The target was a secreted protein from Pseudonocardiaceae, possibly a single domain of it: MTIAKELSGRAKAMLRAVAAGRGELSGGREPDLYVDGLPCCDQMVTHDLVRAGLLRARRAVGLDERSDAELTDAGRAAIA

The starting binder was an antibody Fv: VH: EVQLVQSGAEVKKPGESLKISCKGSGYTFTDYSLGWVRQMPGKGLEWMGIIHIGLDAIRYSPSFQGQVTISADKSISTAYLQWSSLKASDTAMYYCARPTSEGKTYPFGIWGQGTMVTVSS VL: DIQMTQSPSTLSASVGDRVTITCRASQSSDDDIAWYQQRPGKAPKLLIYKNSNLQSGVPSRFSGSGSGTEFTLTISSLQPDDFATYYCQHYDNENAEITFGQGTKVEIK

Backbone model:
């Protein structure tokens, strides 16, 4: 059994905002997170969450576009 | 119950500094944005700026950029609006407000009671 | 950024009247319109969000409609508690910018 990594308060806030339908991810290889239209100030955390498979874009979009963000099953479990 | 409680009324002189507060309770403070709205006597509502507490993301209205500072202290669930040097034209009611929990649509569903700031010589 | 212009600035009406307040956006808006009521000496209260959705606890006599650049708040039968100032609001989800209309005061005739 693998215990989920303890997330920082900022990482949890990002995941909860996406769970509430308030998040968007930009296109490209390192998507940036926008919450309520505000770019998050620490996108390294966003990139880590995407690479860890907790967070993803709902659809593929271009570099200057944003998609709704959604949680994966692992992402939902991480804030349960 | 979700509440925003603001600091009390202020009477100041031009040139003085001021920091007013807005304390949130009944919800996870770091999960939401918090906006500041000015209402000059007898006038309408003016958006001043917004902060997402947990993400430290701030946007100012162009009319207020450089005029005020928006900040927060997560440890006490409190946001602040601050002036380094007040002017008589800063006399107004100041509200803090939080969006509803509805999707991406972003109206202010929860409002503080307001802080009246009076700046006069 | 988007500008919101309300009309009329002041409206005189009687209890039971149907009241319509219009808000025009300077450029097209996609349902990101809210309406607020503010009674004298009180904080604003959210009535309508996302153009046409009634906020919980708001009487059904309030409704919102419109699209593109023109949006309306309708009070189907004005009640004594409805004499107040009403504001429309736009939120730009892409740029995190918020704009209020200048307000419409509804006064007793």
């Amino acid at each position: 059994m693998t215990i989920a990594k303890e997330l920082s308060g900022r990482a949890k806030a990002m995941l909860r905002a996406v769970a509430a339908g308030r998040g968007e991810l930009s296109g490209g290889r390192e998507p940036d997170l926008y919450v309520d239209g505000l770019p998050c100030c620490d996108q390294m955390v966003t990139h880590d969450l995407v690479r860890a498979g907790l967070l993803r874009a709902r659809r593929a979009v271009g570099l200057d576009e944003r998609s709704d963000a959604e949680l994966t099953d692992a992402g939902r479990a991480a804030i349960a | 119950e979700v509440q925003l409680v603001q600091s009390g009324a202020e009477v100041k002189k031009p040139g003085e500094s001021l920091k007013i507060s807005c304390k949130g309770s009944g919800y996870t403070f770091t999960d939401y944005s918090l906006g500041w709205v000015r209402q000059m006597p007898g006038k309408g509502l003016e958006w001043m700026g917004i902060i997402h507490i947990g993400l430290d993301a701030i946007r100012y209205s162009p009319s207020f950029q450089g005029q005020v500072t928006i900040s927060a202290d997560k440890s006490i669930s409190t946001a602040y609006l601050q002036w380094s040097s007040l002017k008589a034209s800063d006399t107004a009611m100041y509200y803090c407000a939080r969006p509803t929990s509805e999707g991406k649509t972003y109206p202010f569903g929860i409002w503080g009671q307001g802080t009246m700031v009076t700046v006069s010589s | 950024d988007i500008q919101m212009t309300q009309s009329p600035s002041t409206l005189s009406a009687s209890v039971g009247d149907r009241v319509t307040i219009t808000c025009r956006a300077s450029q097209s808006s996609d349902d990101d319109i809210a309406w607020y009521q503010q009674r004298p000496g009180k904080a604003p209260k959210l009535l309508i969000y996302k153009n046409s959705n009634l906020q919980s606890g708001v009487p059904s006599r309030f409704s919102g409609s419109g699209s593109g650049t023109e949006f309306t708040l309708t009070i189907s039968s004005l009640q004594p508690d409805d004499f107040a100032t009403y504001y429309c609001q736009h939120y730009d989800n892409e740029n995190a910018e918020i704009t209020f209309g200048q307000g419409t005061k509804v006064e007793i005739k």

The site combined target helix residues R10, A13, M14, R16 and A17, strand residues E24, V35, R66 and D68, and loop residues R22 and D36 through C41. Numbering runs sequentially along each chain, not by an antibody scheme. Binder residues are marked heavy-chain or light-chain, and unmarked residues are the target's. All structures and binding effects here were inferred by computation, not observed in experiments.

In the starting model, CDR-H2 lay against the nonpolar side chains of M14, V35, L38 and C40. Heavy-chain D31 and D56 paired with R16 and R10, while CDR-H3 and CDR-L3 met the polar surface around R22, E24 and D36. Each mutant was built on the current lead, initially the starting design, and compared with it.

The first mutant was heavy-chain T28F + light-chain Y91N. The threonine had only grazed R16, while the tyrosine had hydrogen-bonded to the backbone of D36. Predicted binding was far weaker, and both replacements were dropped. The complex could not be modelled reliably. Asparagine may have been too short to reach D36, but its effect could not be separated from the phenylalanine's.

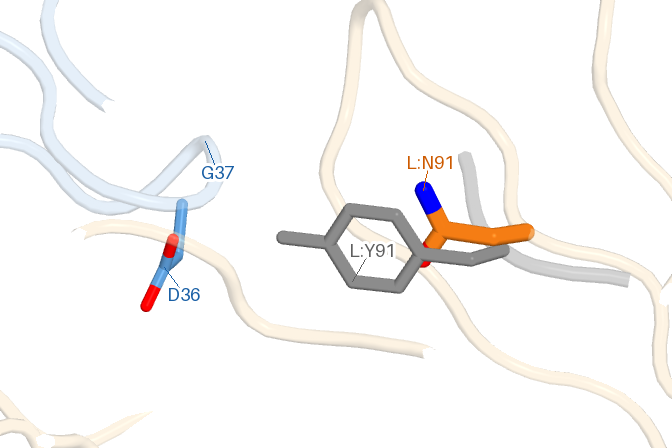
Light-chain Y91N is laid onto the earlier pose beside target D36 and G37, with the old side chain gray, the new one orange and target residues blue. Throughout, dashed lines are the polar contacts of just the one model drawn; only those that persist from model to model count as bonds in the text.

In heavy-chain Y106L + light-chain N93R, the outgoing tyrosine had rested on D36, and the asparagine had made only glancing contact with E24, D36, G37 and R66. This mutant scored far above the starting design and became the current lead. The leucine still covered D36, while the arginine lay along E24, formed a salt bridge with it and made a backbone hydrogen bond to R66. Heavy-chain K104 also settled against D68, and heavy-chain T105 gained a backbone hydrogen bond to R22. The new charge pair plausibly contributed, though this mutant alone could not divide the credit.

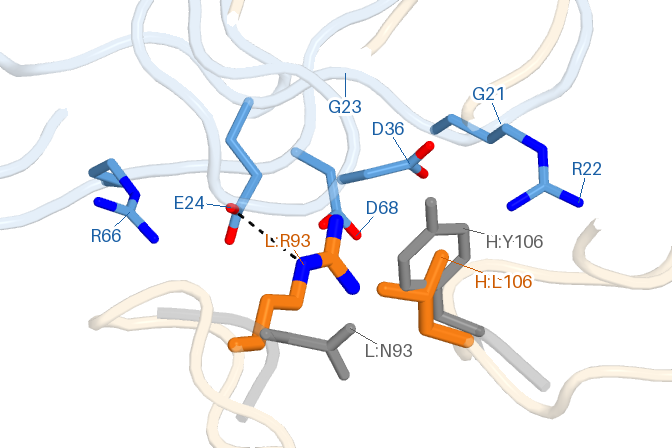
Light-chain N93R + heavy-chain Y106L is shown with target R22, E24, D36, R66 and D68.

Heavy-chain S101Y replaced a CDR-H3 serine that had just brushed R22. Predicted affinity was higher, and the replacement was kept. The tyrosine pressed against both R22 and D36 and hydrogen-bonded to each. Heavy-chain D31 gained a backbone hydrogen bond to R22 as heavy-chain T105 lost its own. The ring probably filled space that serine left open and carried a hydroxyl within reach of these charged residues.

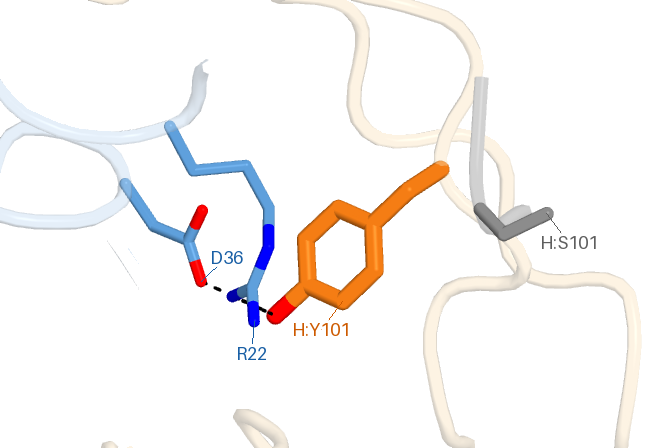
Heavy-chain S101Y is shown beside target R22 and D36.

Light-chain A96I enlarged a CDR-L3 alanine that had sat against G37 and L38. The change was expected to hurt greatly, so alanine stayed. Isoleucine touched the same residues, but heavy-chain H52 left V35, and light-chain R93 and E94 lost their backbone hydrogen bonds to R66. The branched side chain probably wedged the surfaces apart.

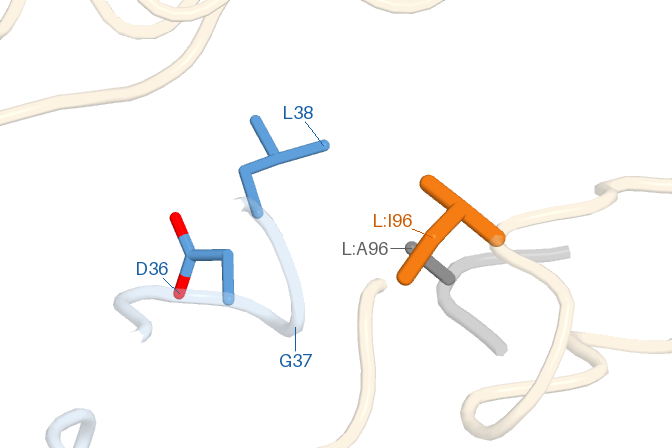
Light-chain A96I is shown against target D36, G37 and L38.

Heavy-chain I58M altered a CDR-H2 residue at the very edge of L38. Predicted binding was essentially unchanged, and the current lead stood. Methionine was just as peripheral, which may explain the indifference. Neighboring heavy-chain R59 lost its contact with L38 at no evident cost.

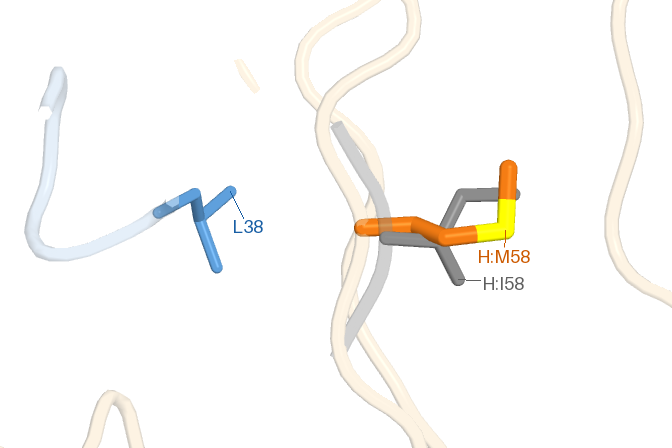
Heavy-chain I58M is shown near target L38.

Heavy-chain L106Y restored the original tyrosine where leucine had been lying on D36. It scored below the current lead, and leucine was retained. Tyrosine contacted D36 as well, so the contacts did not explain the difference. The reversion did isolate this position, suggesting that leucine had contributed to the earlier paired gain.

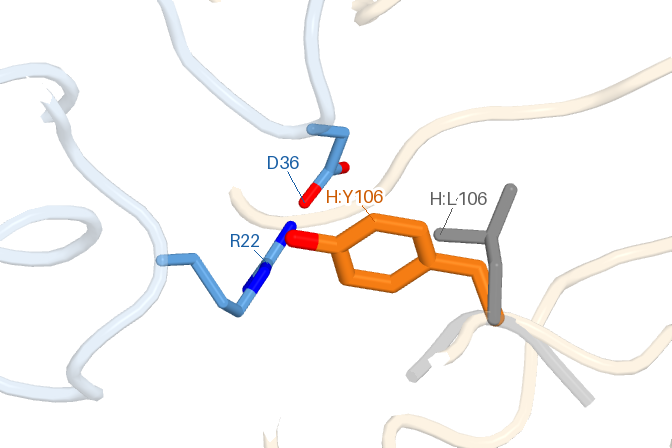
Heavy-chain L106Y is shown with target R22 and D36.

Heavy-chain K104I exchanged a CDR-H3 lysine that had a salt bridge with D68. Predicted affinity was lower, and the mutant was set aside. Isoleucine merely skimmed G21. The likely cost was the charge pair, for which the hydrophobic side chain found little compensating surface.

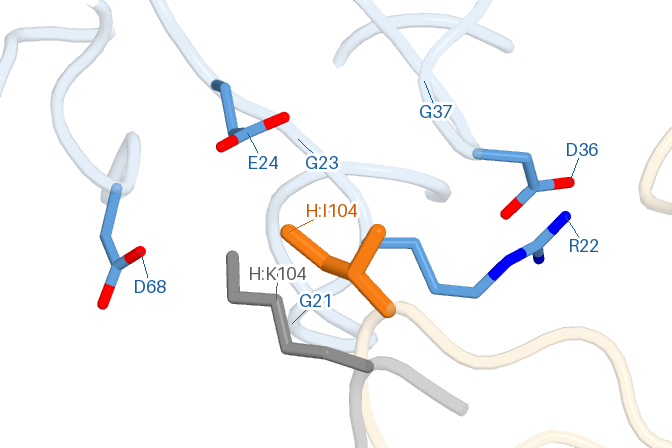
Heavy-chain K104I is shown among target G21, R22, E24 and D68.

Heavy-chain Y101F + light-chain Y91A changed two tyrosines. The first had contacted and hydrogen-bonded to R22 and D36, and the second had bonded to the D36 backbone. The pair scored far below the current lead and was discarded. Neither new residue held a stable contact, and light-chain R93 lost its salt bridge to E24 and its bond to R66. The hydroxyls may have anchored this polar network, although neither replacement could be blamed individually.

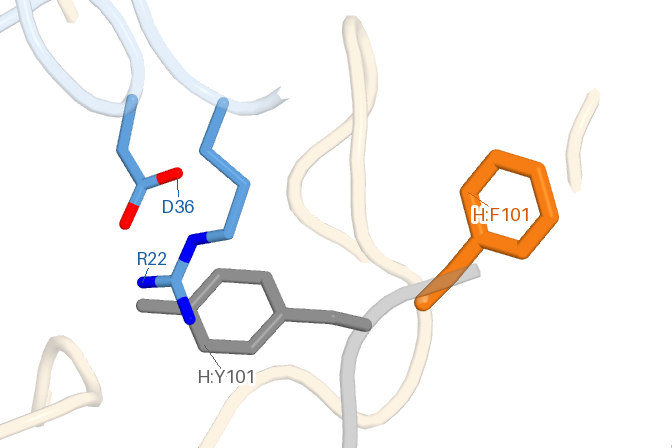
Heavy-chain Y101F is shown next to target R22 and D36.

Heavy-chain K104A returned to the lysine paired with D68. With alanine, predicted binding was much weaker, and lysine again stayed. No dependable arrangement of the complex emerged. Both replacements tried here removed the positive charge, which points to that charge as the useful feature, but why alanine fared worse than isoleucine remained unclear.

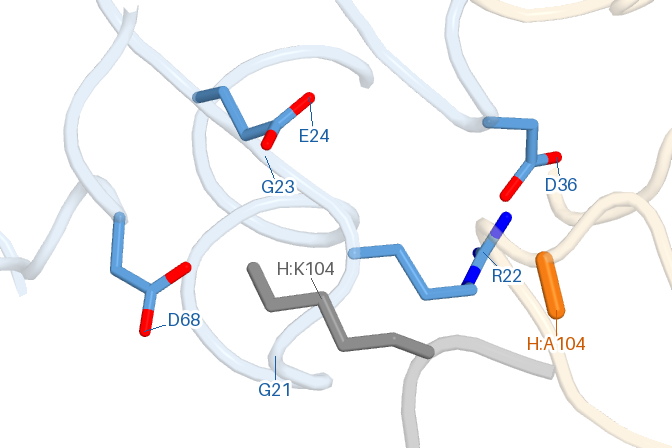
Heavy-chain K104A is laid onto the earlier pose near target G21, R22, E24 and D68.

Heavy-chain I58T + heavy-chain R59F changed adjacent residues, the isoleucine scarcely reaching L38 and the arginine resting on it. Together they were expected to hurt severely, and neither was adopted. The binder could not be placed with confidence, so there were no contacts to interpret. A rigid ring might fit beside L38 less easily than flexible arginine, but the threonine could also have been responsible.

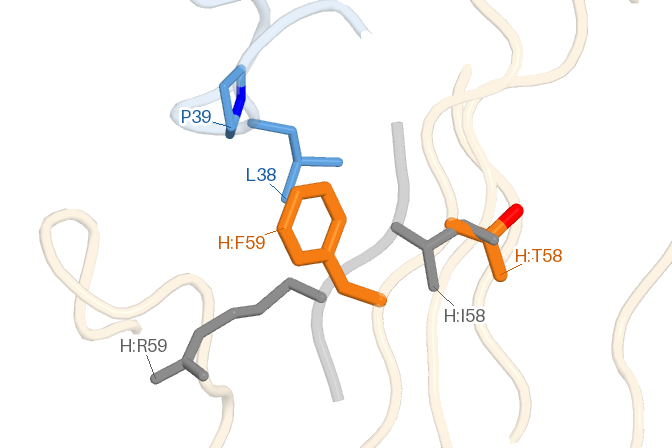
Heavy-chain I58T + heavy-chain R59F is shown with target L38 and P39.

Light-chain R93Y replaced the arginine that lay along E24 in a salt bridge, hydrogen-bonded to the R22 backbone and made a backbone hydrogen bond to R66. Predicted affinity came out lower, so arginine remained. Tyrosine preserved those hydrogen bonds and spread over E24, D36 and G37, while heavy-chain K104 picked up a salt bridge to E24. Even so, broader contact apparently did not substitute for a positive charge at this position.

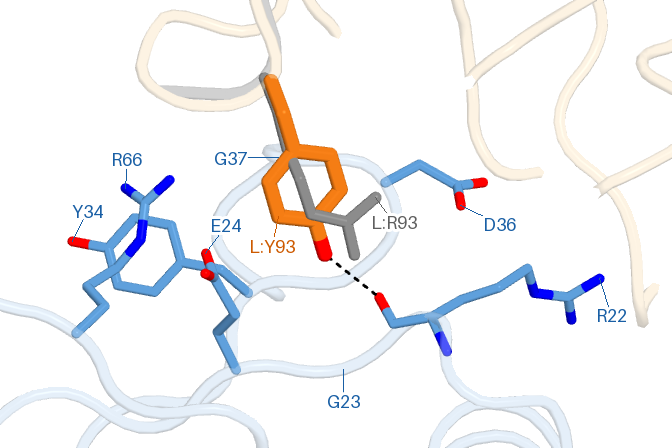
Light-chain R93Y is shown among target R22, E24, D36, G37 and R66.

Heavy-chain L55A shortened a CDR-H2 leucine that had nestled among A13, M14, V35 and C40. Predicted binding was stronger, and this became the current lead. Alanine reached only V35, but heavy-chain D56 now leaned on R10 and formed a backbone-to-backbone hydrogen bond with C41, and heavy-chain A57 met C40. Meanwhile heavy-chain R59 left L38, and light-chain A96 left G37 and L38. Removing bulk probably let CDR-H2 settle closer to the target backbone, which seemed to be worth more than the leucine's hydrophobic contacts.

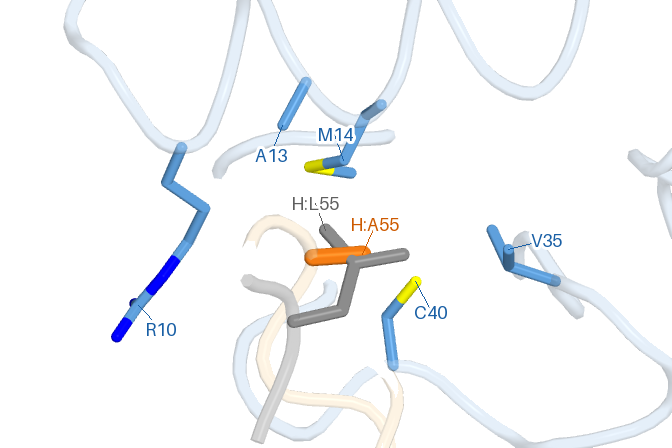
Heavy-chain L55A is shown with target R10, A13, M14, V35 and C40.

Next came heavy-chain D31E + light-chain R93H. The aspartate had lain against R16 in a salt bridge and made a backbone hydrogen bond to R22, while the arginine had paired with E24 and covered D36 and G37. Predicted affinity was far lower, and the pair was rejected. The binder adopted a different pose, with histidine against R10 and M14 and glutamate lacking any persistent contact. Altering both charge pairs may have undone the original orientation, since glutamate is longer than aspartate and histidine is mostly neutral.

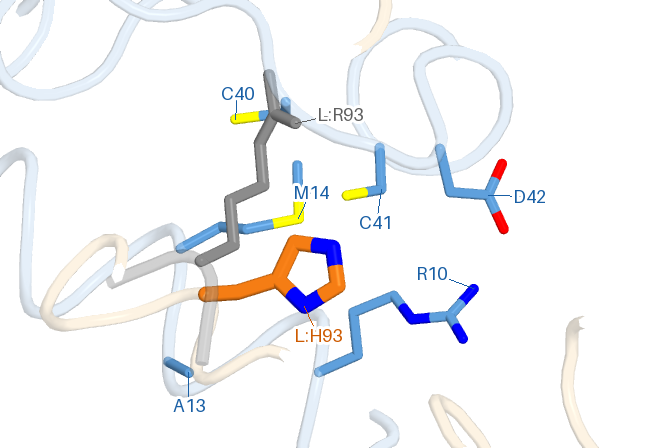
Light-chain R93H is shown near target R10, M14, C40 and C41, with the old binder laid onto the new pose.

Heavy-chain I50L swapped an isoleucine touching L38 for its isomer. It scored about level with the current lead and was not carried forward. Leucine also met L38, and light-chain A96 regained G37 and L38 as light-chain R93 withdrew from D36 and G37. Either aliphatic shape seemed adequate here.

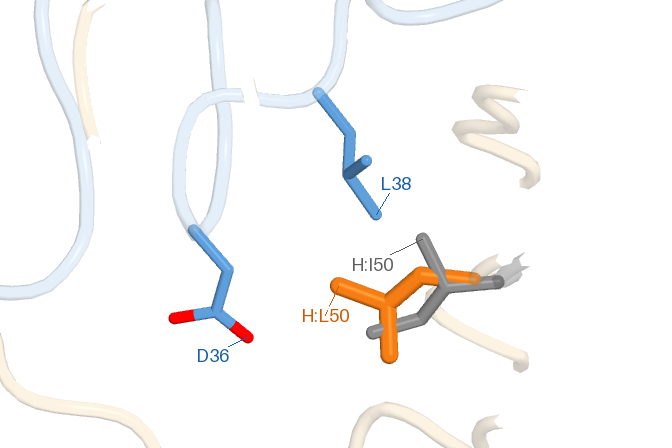
Heavy-chain I50L is shown beside target D36 and L38.

In heavy-chain D56E + heavy-chain L106S, the aspartate had contacted R10 and C41, with a salt bridge to the former and a backbone bond to the latter, and the leucine had covered D36. Much weaker predicted binding ruled the pair out. Glutamate kept the salt bridge and backbone bond but lost its close fit to C41, as did heavy-chain I58. Serine made no lasting contact, and light-chain R93 lost its salt bridge to E24. Uncovering D36 or crowding CDR-H2 could each have contributed.

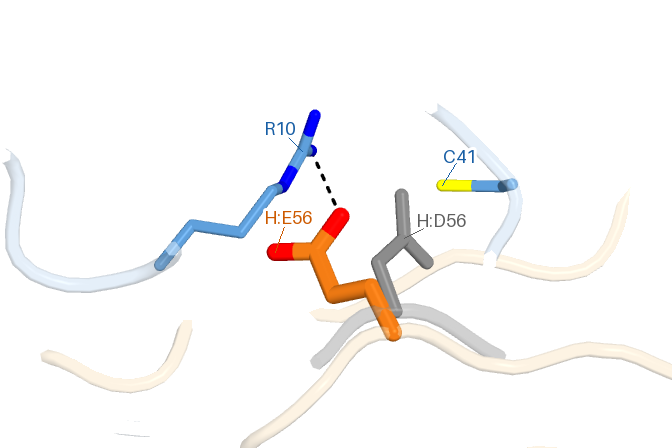
Heavy-chain D56E is shown with target R10 and C41.

Heavy-chain Y101D put an acid in place of the tyrosine that lay against and hydrogen-bonded to R22 and D36. This was expected to hurt, and tyrosine was kept. Aspartate hardly reached R22. Heavy-chain T100 and E102 gained backbone hydrogen bonds to R22, but heavy-chain D31 lost its own, and light-chain R93 came off D36 and G37. Like the original serine, aspartate was probably too short, and D36 may also have repelled it.

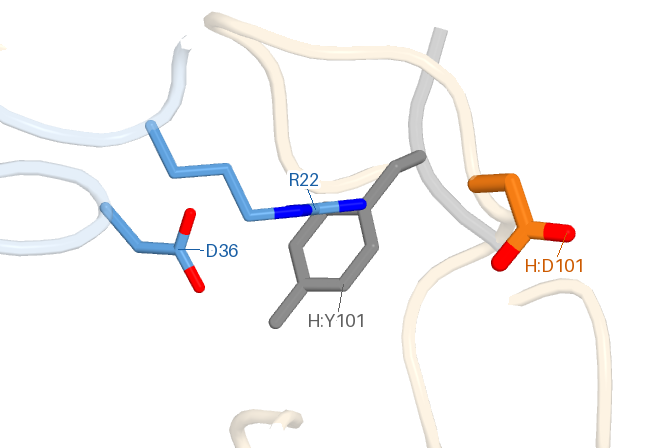
Heavy-chain Y101D is shown near target R22 and D36.

Heavy-chain A57Q lengthened an alanine in contact with L38 and C40. The mutant scored far below the current lead and was dropped. Its binding geometry was too uncertain to read, though a reasonable inference is that a longer, polar side chain had no room against this loop.

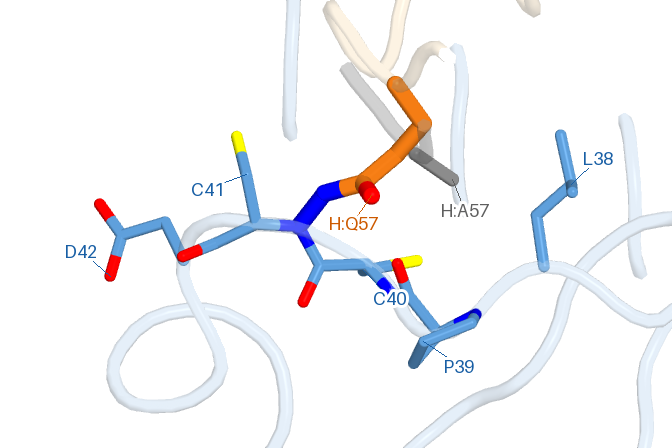
Heavy-chain A57Q is shown along target L38, P39, C40, C41 and D42.

Heavy-chain Y32N + heavy-chain I58F replaced a CDR-H1 tyrosine with no consistent target contact and an isoleucine that by now rested on C41. Predicted affinity was higher, and both replacements were kept. Phenylalanine stayed against C41 and added a backbone-to-backbone hydrogen bond with P39, while asparagine only brushed R22. Heavy-chain K74 no longer sat near the like-charged R10, and heavy-chain Y101 lost its hydrogen bond to D36. Extended backbone pairing and reduced repulsion were plausible causes, but neither replacement was tested alone.

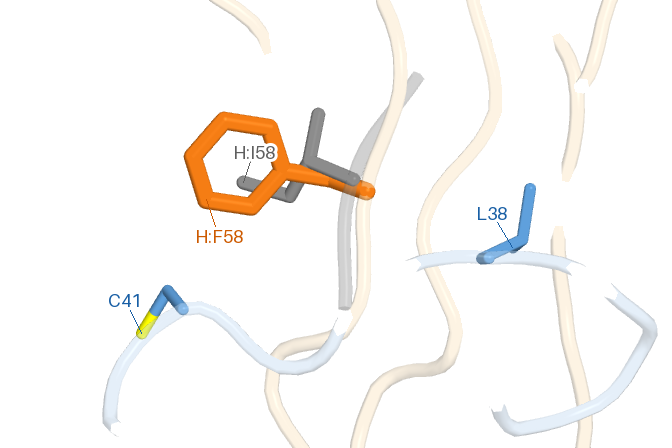
Heavy-chain I58F is shown with target L38 and C41.

That mutant was the best design overall, with predicted binding far stronger than at the start. It carried heavy-chain Y32N + L55A + I58F + S101Y + Y106L and light-chain N93R: VH: EVQLVQSGAEVKKPGESLKISCKGSGYTFTDNSLGWVRQMPGKGLEWMGIIHIGADAFRYSPSFQGQVTISADKSISTAYLQWSSLKASDTAMYYCARPTYEGKTLPFGIWGQGTMVTVSS VL: DIQMTQSPSTLSASVGDRVTITCRASQSSDDDIAWYQQRPGKAPKLLIYKNSNLQSGVPSRFSGSGSGTEFTLTISSLQPDDFATYYCQHYDRENAEITFGQGTKVEIK

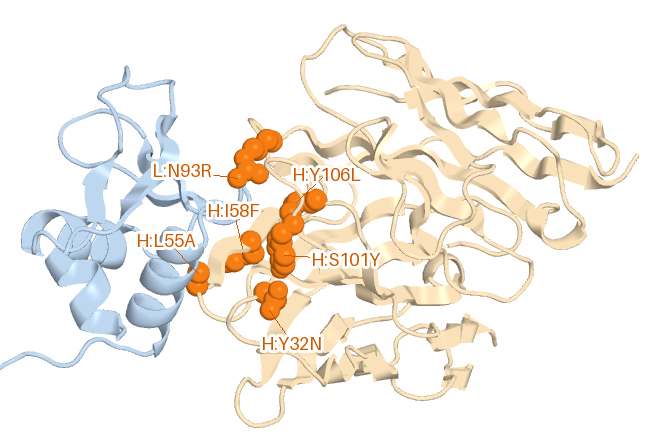
The whole final complex is shown with the target pale blue, the binder pale orange and the side chains that differ from the start as orange spheres.

On the polar side of the site, the predictions favored positive charges facing E24 and D68, supplied by light-chain R93 and heavy-chain K104. Around R22 and D36, they preferred tyrosine to serine or aspartate at heavy-chain 101, and leucine to tyrosine at heavy-chain 106. Light-chain Y91 bonded to the D36 backbone, and heavy-chain D31 and D56 paired with R16 and R10. These looked worth preserving, although they were only ever changed alongside another residue.

Along V35 and the loop from L38 to C41, the predictions favored a close approach by CDR-H2. That meant alanine at heavy-chain 55 and 57, with backbone hydrogen bonds from heavy-chain 56 and 58. Phenylalanine at heavy-chain 58 was supported only together with heavy-chain N32, and either isoleucine or leucine served at heavy-chain 50. The changes to avoid, by these predictions, were neutralizing the basic residues facing E24 and D68, trimming the side chains around D36, and adding bulk at heavy-chain 57 or light-chain 96.